Reading side-chain swaps in a minibinder against a Collierbacteria nucleotidyl transferase domain

The starting design was an 88-residue helical minibinder, modelled against a polymerase nucleotidyl transferase domain-containing protein from Candidatus Collierbacteria. All structures here were computer-generated, and the effects on binding were predicted from those models rather than measured.

Target: MVKKTIKPNILKLVKQYGQLVKHKWPVDQVILFGSQAKGTTHEWSDIDICIVSPQFGKDFFDEKSQLRRLTDKISSKIEPTPMNPIALQSKYNTLSTEIRKYGIEVKI

Starting design: SEEEERARREIRRLEEIFQYFFQYGVRLKAEGRGSEELTRIMEKYQKDQEEAKKSGDVELYQEVAEQFVAAMKEYLEKQAAAAAEESQ

Predicted complex (target, then binder):
Amino acid sequence: MVKKTIKPNILKLVKQYGQLVKHKWPVDQVILFGSQAKGTTHEWSDIDICIVSPQFGKDFFDEKSQLRRLTDKISSKIEPTPMNPIALQSKYNTLSTEIRKYGIEVKI
Amino acid sequence: SEEEERARREIRRLEEIFQYFFQYGVRLKAEGRGSEELTRIMEKYQKDQEEAKKSGDVELYQEVAEQFVAAMKEYLEKQAAAAAEESQ
């Protein structure tokens, strides 16, 4: 599937969020996925952002909570997902498969 | 509806629980801290998931993920109990 163009206002939010996250963790990739990446957005759509870091995978819930705390500075519509790089490449992780197939990497 | 919203919340909860255990297991193996039991759990999940995908049965696919989560939870509880006894 060919990657879709990200709406400019969404791209700006994703870049701002990714920059903020990089102050706290080493970030390998920032990947927009879900409805924004597929172009199926509605008025109430979340902004699903996968943050890929080699330091993630110790405690998904704690990692997600810390990432979510940072969204207050950017947009409450951001739904962050912490992802370990090895898990991202696994074909046995359905979410990772969706992210690899439909996700749009955003350079930070 | 409230029932549809409840179902979406449950699916999201199950997906997050799966990510917790899956990423933790992958990390343990990458760090060389795995065991034969961890390997067996991961390999069984991989085999069962492949079979569920071939069948096209969505309910079986979800059941396989739930079985993986249950096995990982039990494994980690046993590891935690063993570590607590060694720290005496």

Helix 1 of the binder made most of the contacts. Its E16, Q19 and Y20 gathered around the target's F60, with E16 forming a salt bridge to target K64. Binder Q23 and R27 hydrogen bonded to the target's backbone, while F22 and V26 rested against the stretch from target I86 to N93. Helix 2 surrounded target Y92 with Y45, Q46, Q49 and E50, and Y61 on helix 3 hydrogen bonded to target T94.

Every swap below was in the binder, and each mutant was built from and compared with the best design so far, initially the starting design.

1. Y24N with V26F was strongly disfavored by the calculation. On helix 1, the old tyrosine only grazed target G57 and K58, whereas asparagine hydrogen bonded to their backbone. F26 kept valine's contact with target I86 and added S90, but binder R27 lost its backbone hydrogen bonds and F18 left target N93. The larger ring may have shifted the helix, though neither swap was tested alone.

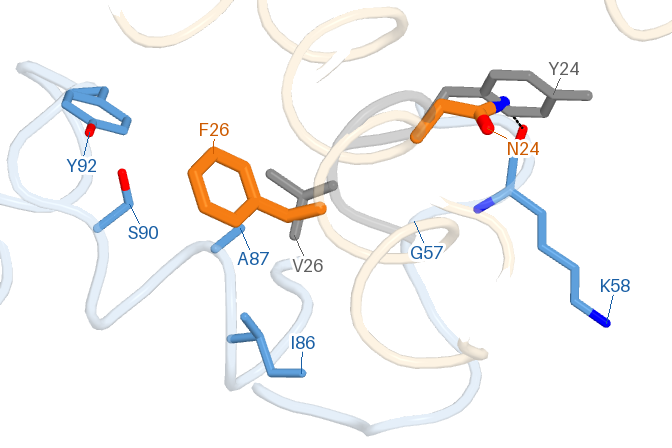
V26F and Y24N near target G57, K58, I86 and S90, with old side chains gray, new ones orange and target residues blue. Only one of the repeated predictions is pictured each time, with dashes for its possible hydrogen bonds; a bond that most other predictions lack is treated as absent in the text.

2. F18Y with R27I gave a large predicted loss. Y18 traded contact with target N93 for a hydrogen bond to the Y92 backbone, while binder Y45 and Q49 lost their own bonds to that backbone. The new hydroxyl may have competed with helix 2. I27 gave up arginine's hydrogen bonds to target P54 and F56 and lay against G57, K58 and N84.

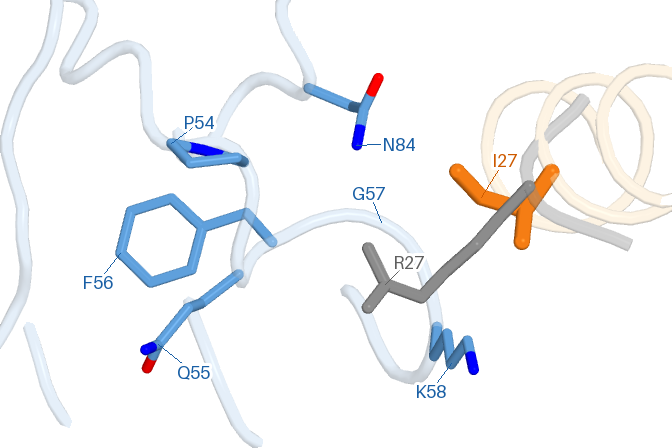
R27I beside target P54, F56, G57, K58 and N84.

3. Y20H with R27I outperformed the starting design in silico and became the best design so far. H20 retained tyrosine's contacts with target D59, F60 and F61 and added a hydrogen bond to the F60 backbone. I27 rested on target G57 and N84, removing a positive charge from beside K58. Since R27I also appeared in mutant 2, that loss probably owed more to F18Y.

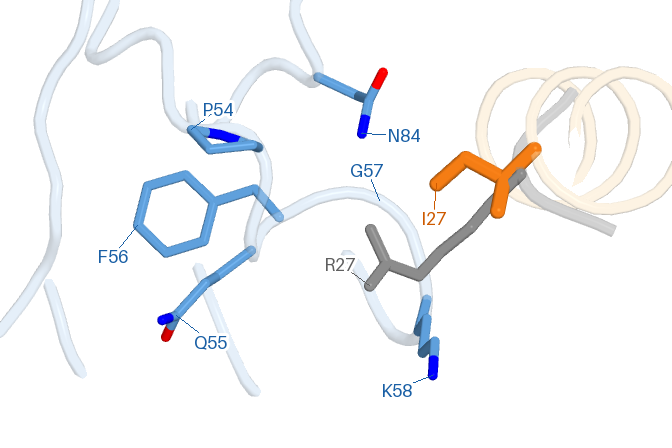
R27I with the target's P54 to K58 stretch and N84.

4. E16R with I27M was expected to reduce affinity sharply. Glutamate had paired with target K64, whereas arginine put a positive charge near both K64 and R68, making repulsion a likely cause. M27 kept the contacts with target G57 and N84 and also reached I86, which evidently did not rescue the mutant.

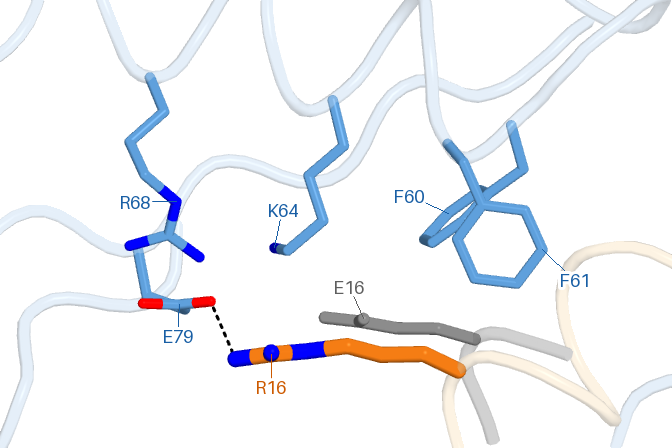
E16R among target F60, F61, K64, R68 and E79.

5. F22K with Y45H underperformed in silico. F22 had lain across target S90, Y92 and N93, but lysine offered only a hydrogen bond to the Y92 backbone. On helix 2, the shorter H45 lost both tyrosine's backbone bond and its contact with target Y92. Removing aromatic cover from this loop plausibly explained the loss.

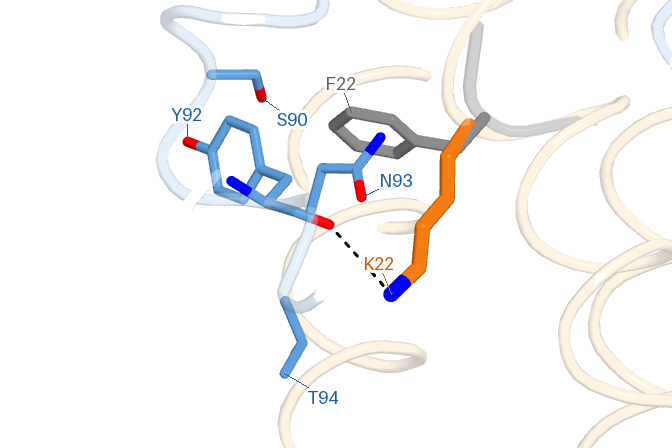
F22K next to target S90, Y92, N93 and T94.

6. E15D with Q23V was predicted to be severely damaging, and the modelling gave no reliable placement on the target. E15 had touched target L95, while Q23 had nestled among G57, M83 and A87 and hydrogen bonded to the backbone of P82 and N84. Valine's side chain cannot make such bonds, a plausible problem, although the shorter D15 may also have contributed.

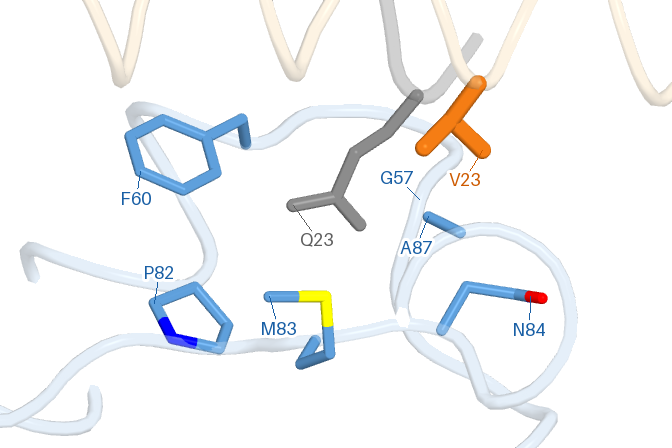
Q23V near target G57, P82, M83, N84 and A87.

7. R8K with Q23K was heavily disfavored by the calculation, again without a trustworthy bound arrangement. R8 had no consistent contact with the target, so suspicion fell on position 23. Glutamine's neutral amide can both donate and accept hydrogen bonds. Lysine only donates, and would bring a charge into the space beside target M83.

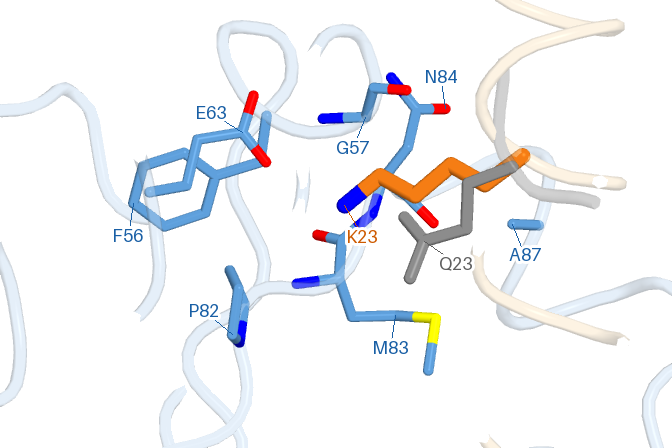
Q23K laid onto the earlier design's pose, near target G57, P82, M83, N84 and A87.

8. H20W with E50D produced a large predicted loss. Tryptophan still touched target D59, F60 and F61 but lacked histidine's hydrogen bond to the F60 backbone. On helix 2, aspartate, a methylene shorter than glutamate, no longer held target Y92. Each swap thus removed a hydrogen bond, and their shares of the loss could not be separated.

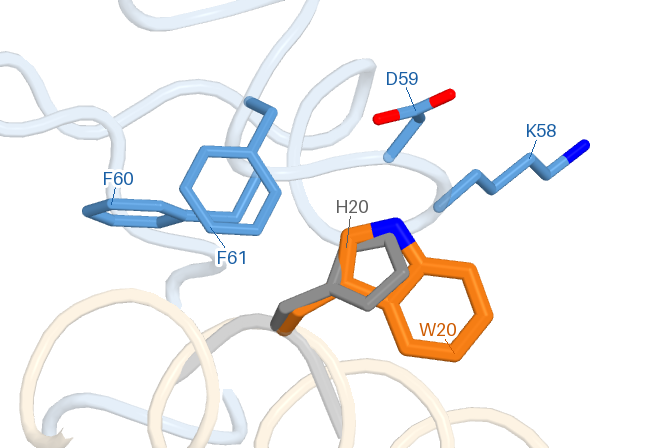
H20W against target K58, D59, F60 and F61.

9. R12E with Q19N was expected to reduce affinity. Reversing the charge at position 12 removed salt bridges to target D46 and E79, leaving only a faint contact with K64. N19 preserved the hydrogen bond to target N93 and the contact with F60 but fell short of L95. Glutamine's extra length may have helped it span this patch.

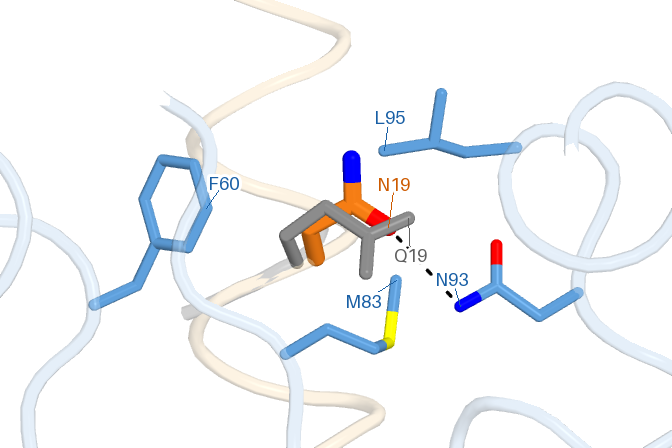
Q19N among target F60, M83, N93 and L95.

10. E15D with Y61I badly underperformed in silico, and no dependable complex emerged. Isoleucine lacks the hydroxyl through which binder Y61 had reached target T94, and aspartate shortened the side chain that had touched target L95. E15D was also present in mutant 6, so it remained a suspect alongside the lost tyrosine.

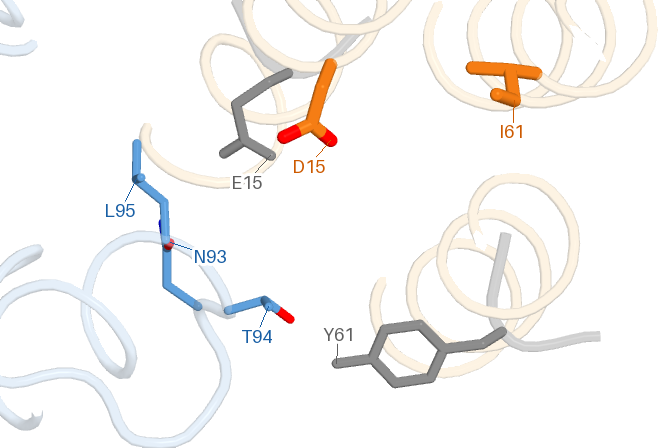
E15D and Y61I near target N93, T94 and L95.

11. V26E with Y45D was predicted to be highly damaging. E26 left target I86 for A87 and S90, hydrogen bonding to the serine, while D45 lost hold of target Y92. Binder M42 and E43 picked up contacts with Y92, but these apparently could not make up for replacing a nonpolar and an aromatic side chain with acids.

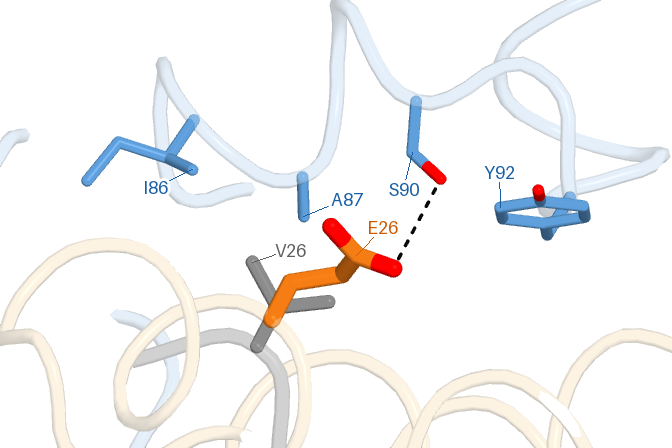
V26E beside target I86, A87, S90 and Y92.

12. For F22S with Q23H, the calculation predicted a steep loss. Serine hydrogen bonded to the target's Y92 backbone but gave up phenylalanine's broad contact with the loop, as lysine had in mutant 5. H23 occupied glutamine's site and kept the bond to target N84, yet missed P82. An imidazole seemed to be only a partial substitute for the amide.

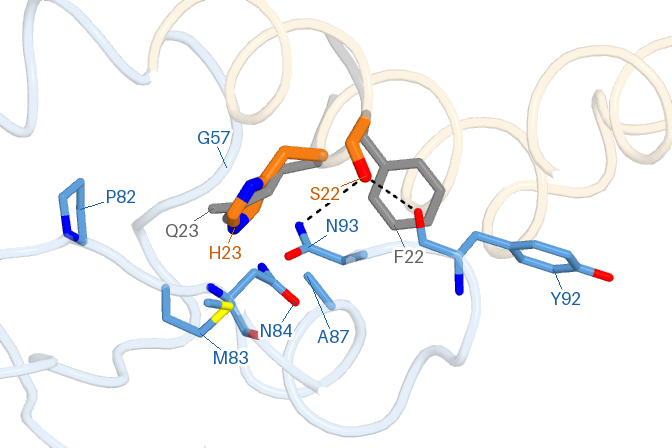
Q23H and F22S with target P82, M83, N84, A87, Y92 and N93.

13. V26F with Q46M was expected to weaken binding substantially. This time F26 left target I86 and spread over A87, S90, Y92 and N93, while binder F22 lost S90, suggesting that the rings crowded each other. On helix 2, M46 kept glutamine's contact with target Y92 and added T94. Touching more target residues did not improve the prediction.

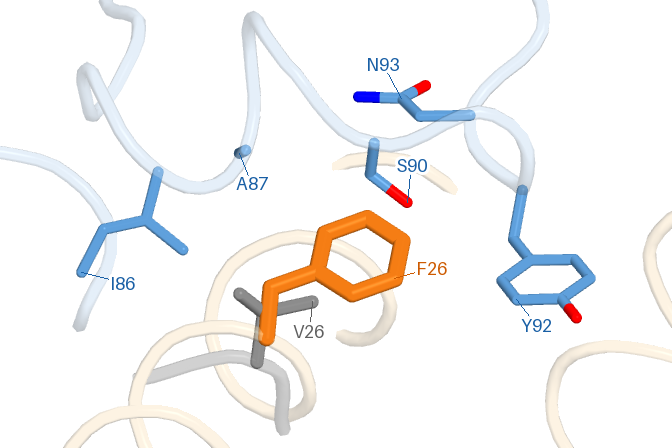
V26F near target I86, A87, S90, Y92 and N93.

14. V26I with Q49P was strongly disfavored by the calculation. Isoleucine made a modest change, keeping target I86 and adding A87. P49 lost glutamine's hold on target Y92 and only brushed T94, and binder Y45 lost its backbone bond too. Proline has no backbone NH to support a helix, so distortion of helix 2 was the likelier explanation.

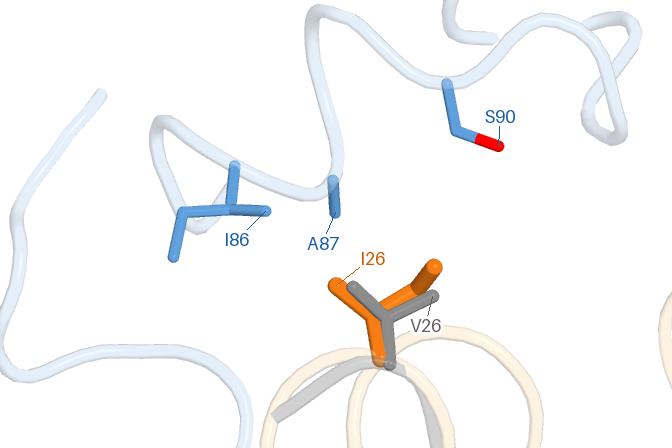
V26I against target I86, A87 and S90.

15. E16Q with Q19W led to a large predicted loss, with no convincing docked structure. Q16 removed the charge that had paired with target K64. W19 put a bulky indole where a slim glutamine had fitted between target F60 and L95 and hydrogen bonded to N93. Poor fit there was plausible, but there were no reliable new contacts to confirm it.

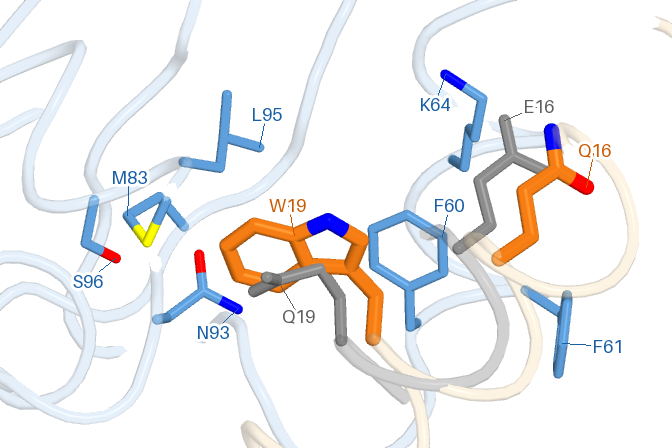
Q19W and E16Q near target F60, F61, K64, N93 and L95.

16. Q19K with Y61F fell far short in silico, and its position on the target was left uncertain. Lysine placed a charge where Q19 had met the target's nonpolar F60 and L95. Phenylalanine kept the binder's ring at position 61 but removed the hydroxyl that had bonded to target T94. Either change could have undermined this end of the interface.

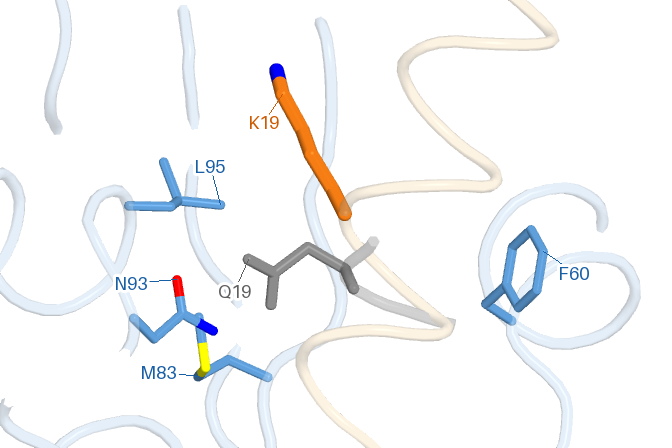
Q19K among target F60, M83, N93 and L95.

17. I17E with Y24I was predicted to be advantageous and became the best design so far. On helix 1, I24 kept the same contacts as tyrosine, touching target K58 and bonding backbone to backbone with G57. E17 largely withdrew from target F61, while binder E16 gained that contact and V26 added target A87. Binder R12 lost its salt bridges, so these appeared dispensable. The contacts did not clearly explain the gain.

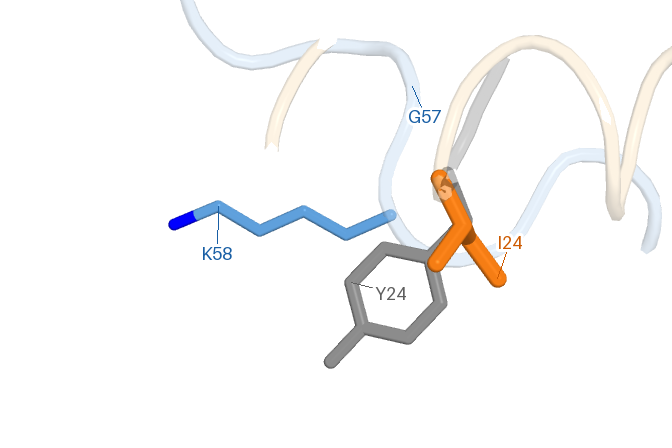
Y24I beside target G57 and K58.

18. E16Y with Q49H was predicted to be tolerated, ranking about level, and was not carried forward. Tyrosine gave up the salt bridge but lay against target F60, F61 and K64, so aromatic contact may have compensated. H49 settled against target Y92, which glutamine had by then only skimmed.

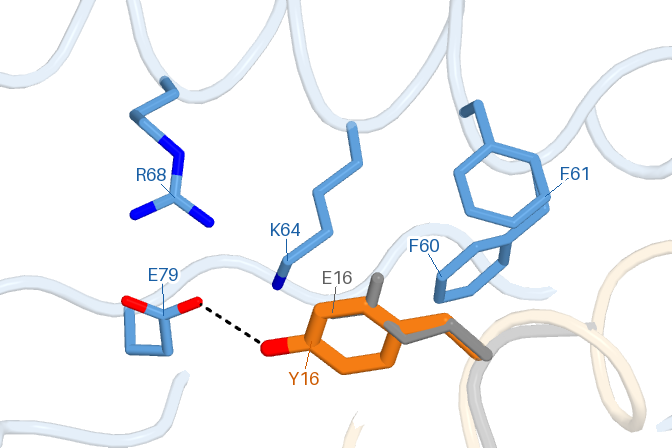
E16Y with target F60, F61, K64, R68 and E79.

19. E16Y with M42F left the predicted affinity essentially unchanged and was not kept. Y16 again covered target F60, F61 and K64, this time also hydrogen bonding to R68. Neither methionine nor phenylalanine at position 42 on helix 2 consistently touched the target. Together with mutant 18, this suggested that position 16 did not require a negative charge.

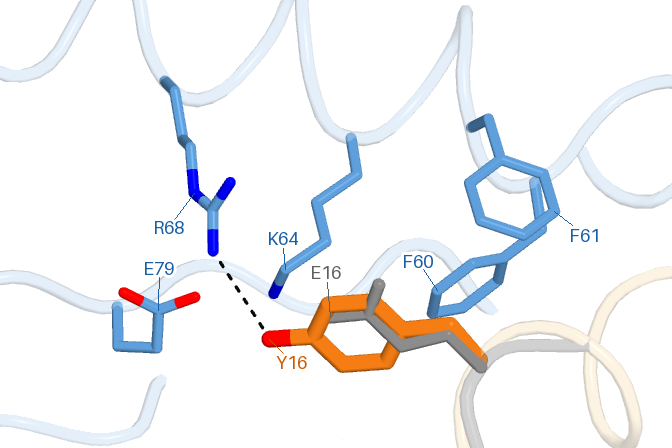
E16Y among target F60, F61, K64, R68 and E79.

The overall best was mutant 17, which carried I17E, Y20H, Y24I and R27I. It outperformed the starting design in silico, and its interface was modelled with confidence.

Final design: SEEEERARREIRRLEEEFQHFFQIGVILKAEGRGSEELTRIMEKYQKDQEEAKKSGDVELYQEVAEQFVAAMKEYLEKQAAAAAEESQ

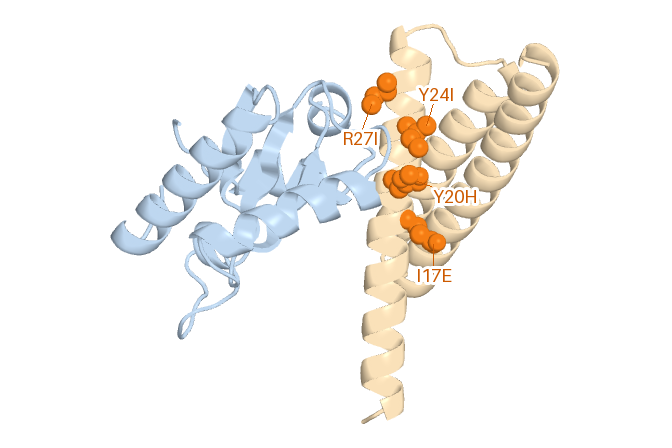
The whole final complex, with the target pale blue, the binder pale orange and side chains that differ from the start shown as orange spheres.

What this target wanted from a binder had to be inferred from paired swaps. Along helix 1, the predictions favored glutamine at binder positions 19 and 23, the first spanning target F60, N93 and L95 and the second bonding to the backbone of P82 and N84. They also favored phenylalanines at 18 and 22 against the target's N93 loop, and a small valine at 26 against I86. Histidine at 20 and isoleucines at 24 and 27 suited the target's G57 to F61 stretch, though none earned individual credit. Position 16, facing the target's aromatic pair and K64, accepted glutamate or tyrosine.

On the other helices, the predictions favored Y45, Q46 and E50 around target Y92, and the hydroxyl of binder Y61 for target T94. They argued against a positive charge at 16, bulk or charge at 19 and 26, proline in helix 2, shortening E15 or E50, and giving up the rings at 22 and 45 for small or charged side chains.